The target was BfpA, the type IV pilus major subunit protein from Enterobacteriaceae.

Target sequence: LESLPTITYDNVPAAECVKITTAAAGNFYTAKVGSKIVKASDGTLDVAATAAACNNATSNTLVFTSI

Starting minibinder sequence: DAELDREVRRLARRGRRLLARQRALLDSLGENGSAARVREVRAEYRAHVILHTTVFNIARGDSPAAVRRGLRSLRRIVRRIGRSLRRDERRAAA

The two are predicted to dock like this:
């Protein structure tokens, strides 16, 4: 059961993946890159995890859960 | 590069117009829609504002290559907002 809405933003190149996630994640409840959680609901953005997860040169998928 | 900058500004205006329409729909739903429907559209709207602003700022980069990469991202988010708005409008009419 999905209780909170999510927004998926796909086909993001690696450099933009890091920039967008780093700049935007604080405004969302959670953030994922691919299947990796890079901001949990009770935490802050994990910048190192974000850089590691943004590992496709051309096509990363960002998933944000809204409040 | 003046041409790239003009294109970025044009797309950003289009994105802002779509967001204004989605906000108007959200306000209308707040008067007549279910709480669950309002929460869903509000979350979409908020996420789109955040992402549009973020991508617009990236598209104002220091080099033509950075601007072109940002422009592709700006096109993607503007298209996504447009699809979301049309879906929301169809659901409101049903």

No experiments underlie the structures or binding outcomes described here; all are computed predictions.

The first candidate carried leucine in place of Arg46, in helix 2 of the binder, and was strongly disfavored by the calculation relative to the starting design. The arginine had formed a hydrogen bond to the backbone of target Asn27, whereas the leucine made no lasting contact with BfpA. A leucine side chain is shorter and has no hydrogen-bond donor, so it probably gave up a polar link without finding a nonpolar partner in return.

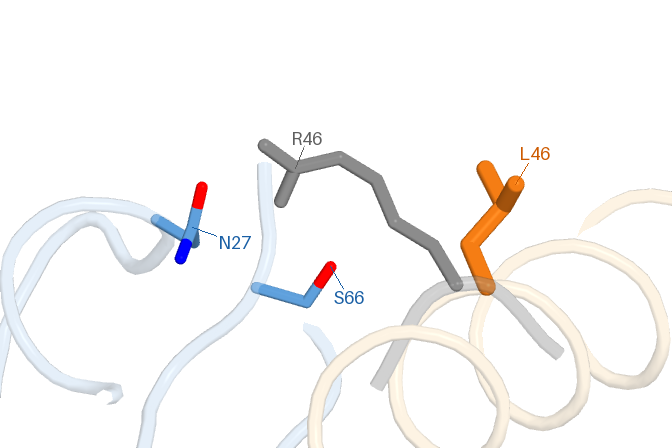
Leucine (orange, the new side chain) in place of binder Arg46 (gray, the old one), with target Asn27 and Ser66 in blue. Dashes in these pictures mark polar contacts in a single prediction; the description keeps to bonds found in a majority of the models.

Arginine in place of Ala43, also in helix 2, was predicted to diminish binding. The alanine had rested against target Pro5, and the arginine kept that contact while extending to target Ile67. Elsewhere, binder Arg69 came to lie against target Glu16, but binder Arg46 lost its hydrogen bond to the target Asn27 backbone. A bulky cation one helical turn from Arg46 may have disturbed that residue enough to outweigh the added packing.

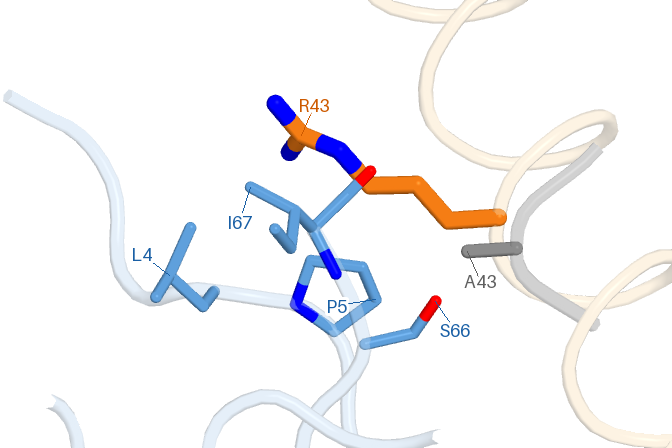
Arginine in place of binder Ala43, with target Leu4, Pro5, Ser66 and Ile67.

With valine in place of Arg76, in helix 3, the expected affinity was essentially unchanged. Arg76 had lain against target Tyr9 and Asn11, and the smaller valine reached only Tyr9. Meanwhile, binder Arg69 gained packing and a salt bridge with target Glu16. The gains and the loss may have offset each other, and the starting sequence remained the best design so far.

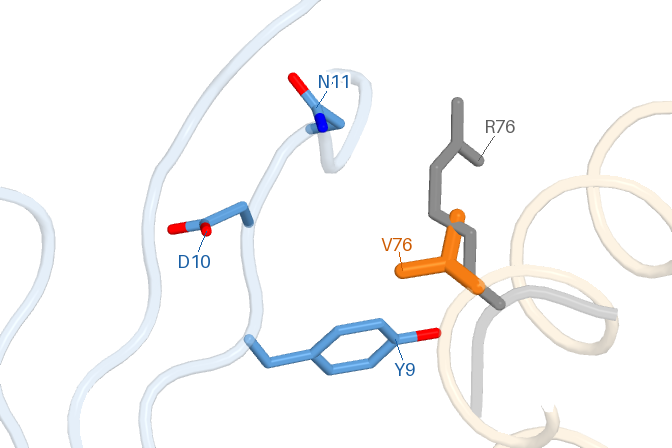
Valine in place of binder Arg76, with target Tyr9, Asp10 and Asn11.

Threonine in place of Arg46 was expected to reduce affinity. The hydrogen bond to the backbone of target Asn27 disappeared, and no persistent contact replaced it. Threonine can donate a hydrogen bond, but its hydroxyl sits close to the helix and presumably could not span the distance that arginine had covered.

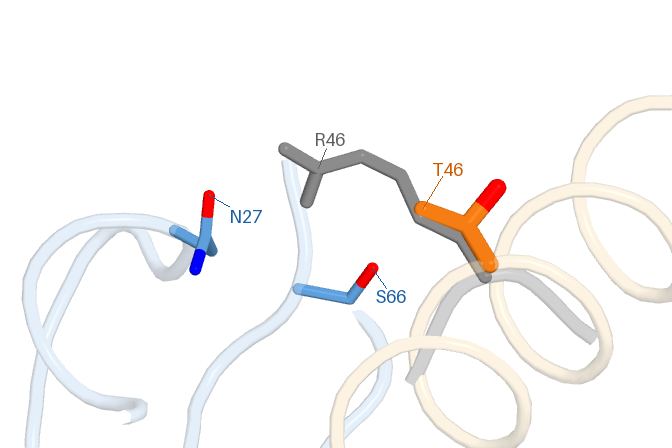
Threonine in place of binder Arg46, with target Asn27 and Ser66.

The next candidate had arginine in place of Ser73, in helix 3, a mutation predicted to diminish binding sharply. Ser73 had made a backbone hydrogen bond with target Tyr9 and a hydrogen bond to target Glu16. With arginine there, the binder could not be placed reliably on BfpA, so no new contacts could be assigned. A plausible reading is that the helix approached the target too closely at this point to accommodate so long a side chain.

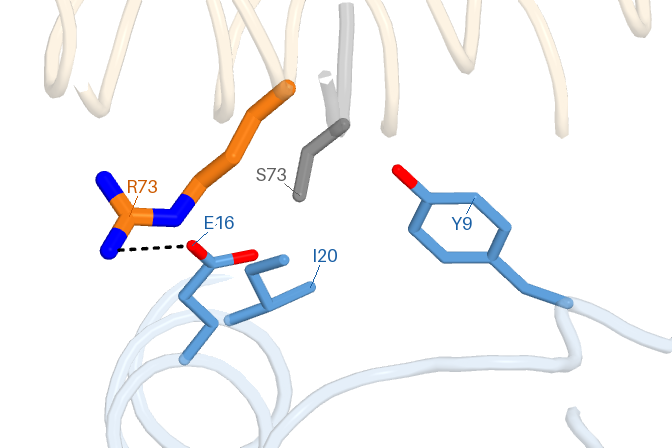
Arginine in place of binder Ser73, with target Tyr9, Glu16 and Ile20.

Threonine in place of Arg76 was predicted to boost binding. The threonine kept the contact with target Tyr9 and gave up the one with Asn11. Binder Arg69 settled against target Glu16 and formed a salt bridge with it, and binder Leu51 joined the packing around target Tyr9. Valine at position 76 had produced the same salt bridge with no net benefit, so that bridge alone did not explain the gain. The added Leu51 contact may have made the difference, or a hydroxyl may have suited this site better than valine's corresponding methyl group. This candidate became the best design so far, and Thr76 was carried forward.

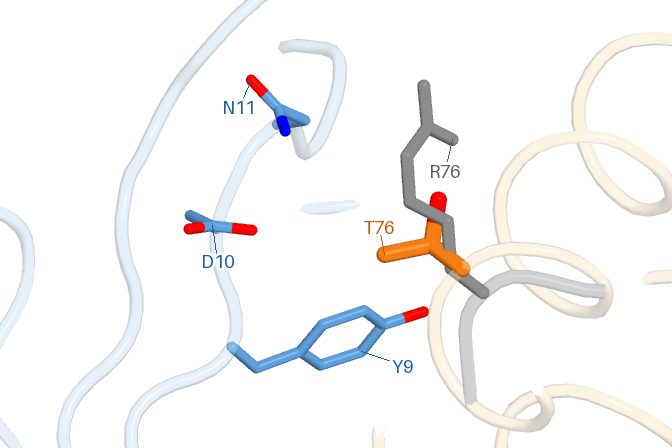
Threonine in place of binder Arg76, with target Tyr9, Asp10 and Asn11.

On that background, aspartate in place of Ile50, in helix 2, was heavily disfavored by the calculation. The isoleucine had covered target Ala24, Asn27 and Phe28, while the aspartate variant yielded no dependable binding arrangement. Setting a carboxylate against a methyl group and an aromatic ring strips away its water without supplying a countercharge, which probably made it a poor match for this patch.

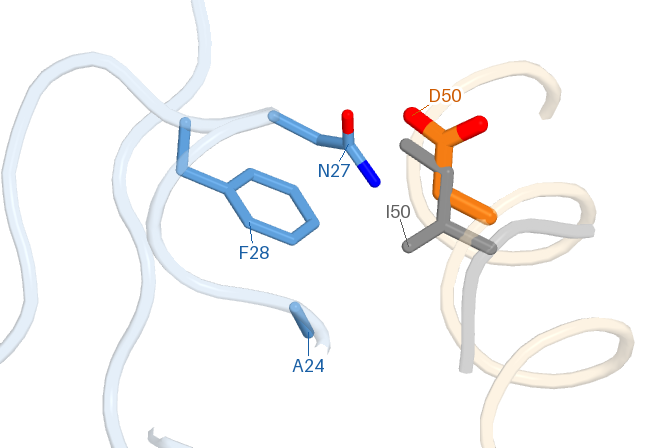
Aspartate in place of binder Ile50, with target Ala24, Asn27 and Phe28.

A candidate with histidine in place of Arg46 was expected to have reduced affinity. Histidine only grazed target Asn27 and Ser66 and did not reproduce the hydrogen bond to the Asn27 backbone. Leucine, threonine and histidine had thus all fallen short of arginine, suggesting that this position benefited from a donor at the end of a long, flexible side chain.

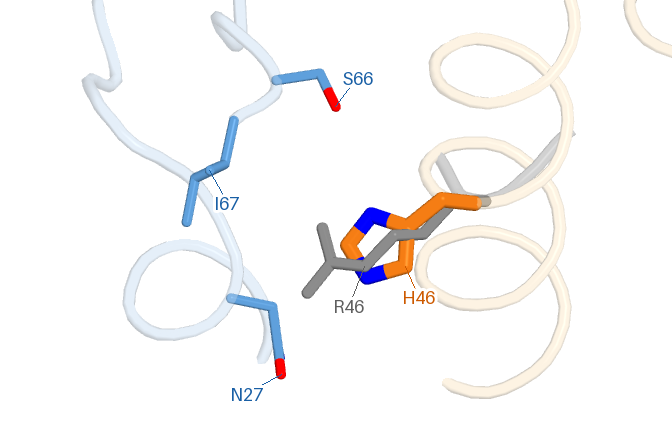
Histidine in place of binder Arg46, with target Asn27, Ser66 and Ile67.

Tyrosine in place of Glu40, in helix 2, was predicted to boost binding substantially. The glutamate had made no sustained contact with BfpA, but the tyrosine lay against target Leu4 and Pro5, in a loop near the start of the chain. Further contacts appeared along the interface: binder Glu44 met target Pro5, binder Arg69 met target Pro13, and binder Arg72 donated a hydrogen bond to the backbone of target Thr58. An aromatic ring offers a broad face to leucine and proline, and anchoring this end of the helix may have helped seat the rest of the binder. The candidate carrying both Tyr40 and Thr76 became the best design so far.

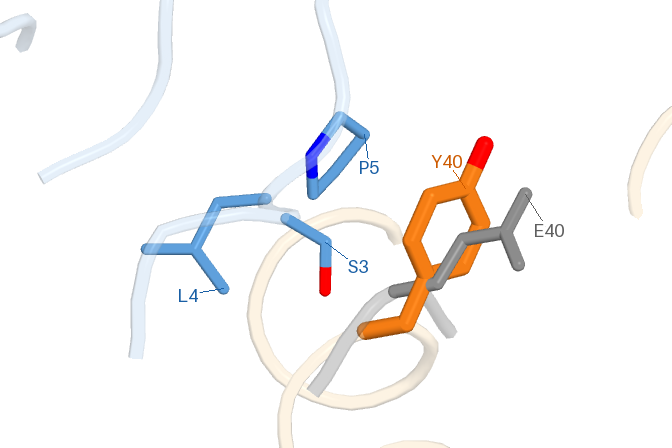
Tyrosine in place of binder Glu40, with target Ser3, Leu4 and Pro5.

Valine in place of Ala59, farther along helix 2, was disfavored by the calculation. The alanine had not engaged the target in any steady way, and the valine merely brushed target Glu16. Binder Ala43 gained a backbone hydrogen bond with target Ser66 and binder His48 reached target Ile7, but binder Asp62 now sat near the like charge of target Glu16. The packing of binder Leu51 on target Tyr9 and of binder Arg69 on Glu16 was lost, as was the bond from binder Arg72 to target Thr58. The added bulk seemed to shift the binder into a less complementary fit.

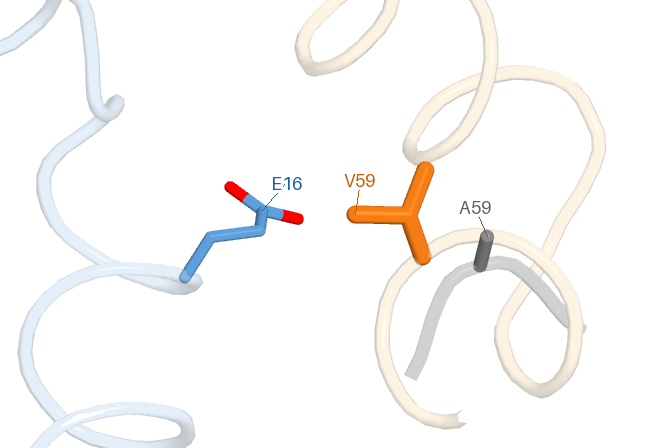
Valine in place of binder Ala59, with target Glu16.

Aspartate in place of Ile50 was tried again, now alongside Tyr40, and was expected to reduce affinity greatly. This time a complex could be modelled, in which the aspartate retained the isoleucine's contact with target Asn27 but not that with Phe28. Binder Leu51, Thr54 and Arg72 also parted from target Tyr9, Ile20 and Thr58, respectively, with only a backbone hydrogen bond between binder Ala43 and target Ser66 in return. The aromatic anchor apparently could not compensate for a charge in the nonpolar middle of the interface.

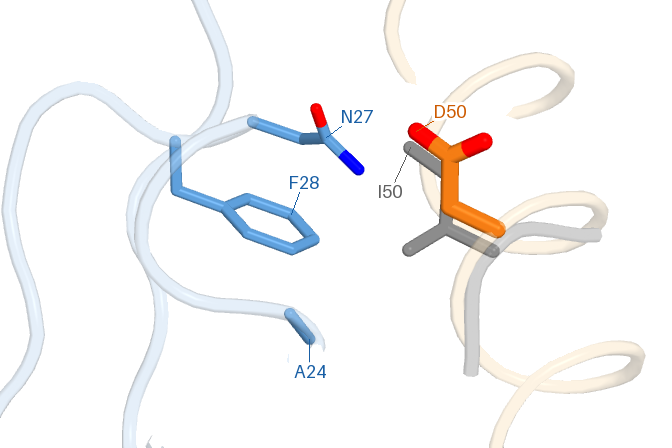
Aspartate in place of binder Ile50, shown beside target Ala24, Asn27 and Phe28.

Valine in place of binder Ile58, in helix 2, was predicted to diminish binding. Isoleucine had spanned Lys19 and Ile20 on the target helix, whereas valine, shorter by one carbon, reached only Lys19. The contact of binder Leu51 with target Tyr9 and the hydrogen bond from binder Arg72 to target Thr58 also lapsed. Both side chains are branched and nonpolar, so the likely shortfall was one of reach.

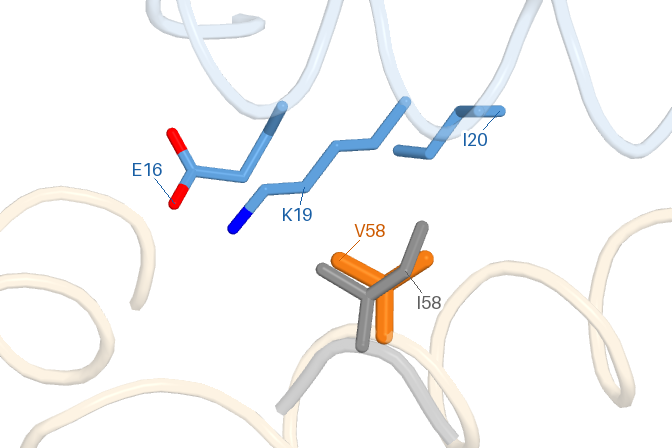
Valine in place of binder Ile58, with target Glu16, Lys19 and Ile20.

With arginine in place of Tyr40, the expected affinity fell steeply. Where the ring had rested on target Leu4 and Pro5, the arginine made only glancing contact with Pro5. Binder Glu44 also left Pro5, and binder Arg72 lost its bond to the target Thr58 backbone. Since neither glutamate nor arginine engaged this loop well, the benefit of tyrosine probably came from its ring surface more than from the removal of a negative charge.

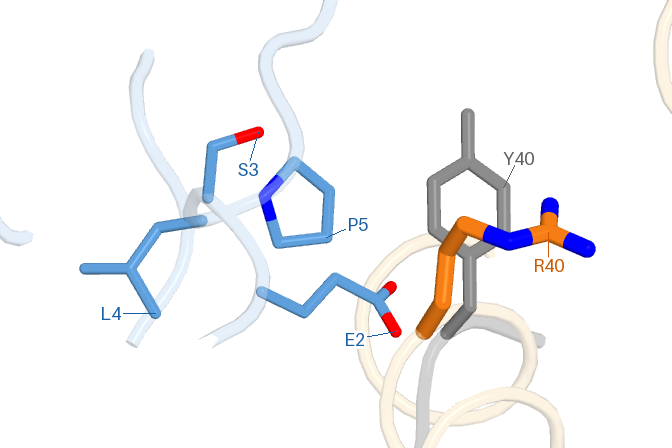
Arginine in place of binder Tyr40, with target Glu2, Ser3, Leu4 and Pro5.

Glutamate in place of Leu51, in helix 2, was strongly disfavored by the calculation. The leucine had nestled among the aromatic rings of target Tyr9, Phe28 and Phe64. The glutamate variant gave no trustworthy model of the complex, leaving its contacts unknown. The likely cause was the cost of burying a carboxylate in an aromatic cluster, added to the loss of the leucine's packing.

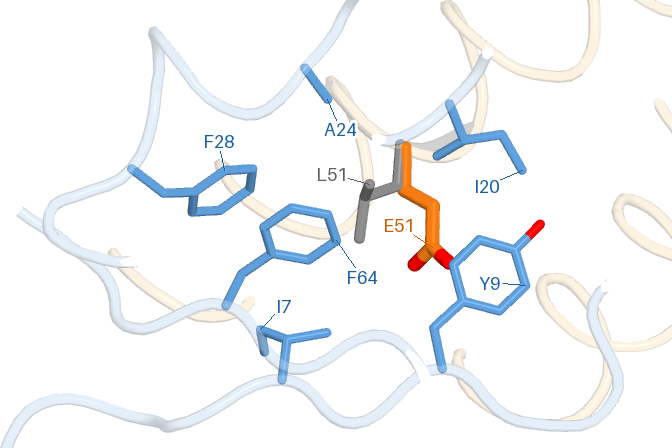
Glutamate in place of binder Leu51, overlaid on the earlier design's pose, with target Ile7, Tyr9, Ile20, Ala24, Phe28 and Phe64.

Alanine in place of Arg69, in helix 3, was predicted to diminish binding markedly. The arginine had lain along target Pro13 and Glu16 and formed a salt bridge with the latter. Alanine still touched Glu16, but it neither paired with the charge nor reached Pro13, and the bond from binder Arg72 to target Thr58 was lost. Binder Ala43 gained packing against target Ser66 and Ile67 and a backbone hydrogen bond with Ser66, which evidently did not make up the deficit.

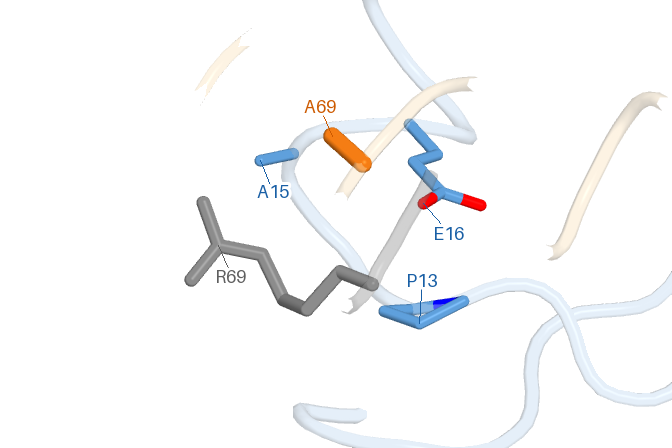
Alanine in place of binder Arg69, with target Pro13, Ala15 and Glu16.

Another candidate carried lysine in place of Arg69, and the calculation disfavored it by a wide margin. Lysine stayed against target Glu16, yet despite its positive charge it formed no salt bridge, and it missed target Pro13. Binder Ala43 and Ser73 gained hydrogen bonds with target Ser66 and Glu16, respectively, and binder Thr54 reached target Ala24, while binder Leu51 and Arg72 lost their hold on target Tyr9 and Thr58. Charge alone therefore appeared insufficient. Arginine's greater length and flat guanidinium group may have let it engage the carboxylate and the proline together.

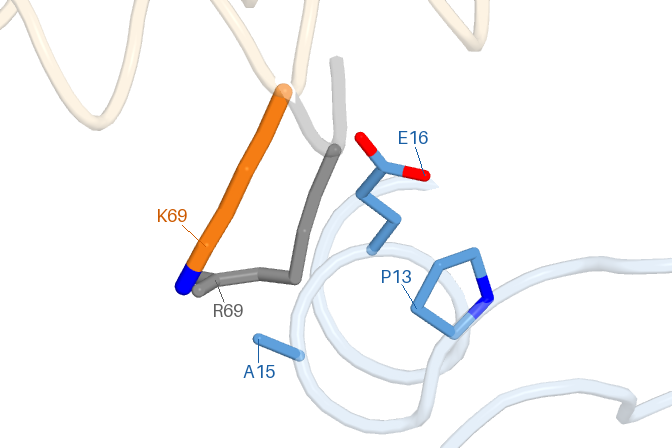
Lysine in place of binder Arg69, with target Pro13, Ala15 and Glu16.

Glutamate in place of Arg69 was expected to reduce affinity severely. The new side chain remained against target Glu16, so a salt bridge gave way to neighboring negative charges, and the contact with target Pro13 vanished. Binder Leu51 lost target Tyr9, while binder Ala43 gained a backbone hydrogen bond with target Ser66. Repulsion probably contributed, although the alanine and lysine results suggested that losing the arginine's contacts was already very costly.

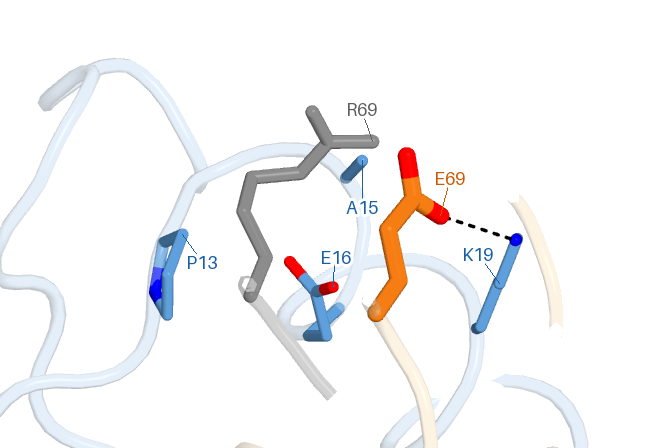
Glutamate in place of binder Arg69, with target Pro13, Ala15, Glu16 and Lys19.

The best design overall carried tyrosine in place of Glu40 and threonine in place of Arg76. Together, these mutations were predicted to boost binding greatly over the starting design, and the interface was modelled with confidence.

Final minibinder sequence: DAELDREVRRLARRGRRLLARQRALLDSLGENGSAARVRYVRAEYRAHVILHTTVFNIARGDSPAAVRRGLRSLRTIVRRIGRSLRRDERRAAA

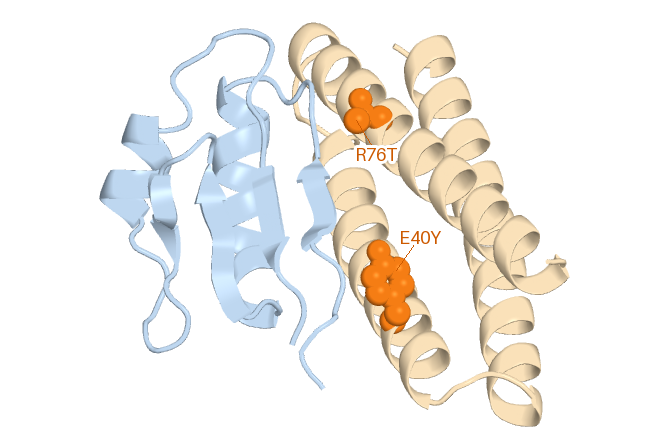
The whole final complex, with BfpA in pale blue, the binder in pale orange, and the side chains of binder Tyr40 and Thr76 as orange spheres.

Against BfpA, the predictions favored a largely nonpolar face on binder helix 2. This comprised an aromatic ring at position 40 against target Leu4 and Pro5, isoleucine at 50 against target Asn27 and Phe28, leucine at 51 among target Tyr9, Phe28 and Phe64, and a side chain at 58 long enough to reach target Ile20. Binder Ala47, Thr54 and Val55 completed that face but were not varied. On helix 3, the predictions favored arginine at 69 to engage target Glu16 and Pro13, the small serine at 73, and threonine at 76 beside target Tyr9. Binder Arg72 and Arg80, also not varied, added hydrogen bonds to the target backbone. Arginine was the preferred residue among those tried at 46, although its bond to target Asn27 did not persist in the final model.

The changes to avoid, according to the same predictions, were acidic residues at binder positions 50 and 51, either charge at 40, added bulk at 43, 59 or 73, a shorter side chain at 46 or 58, and replacement of Arg69, even by lysine.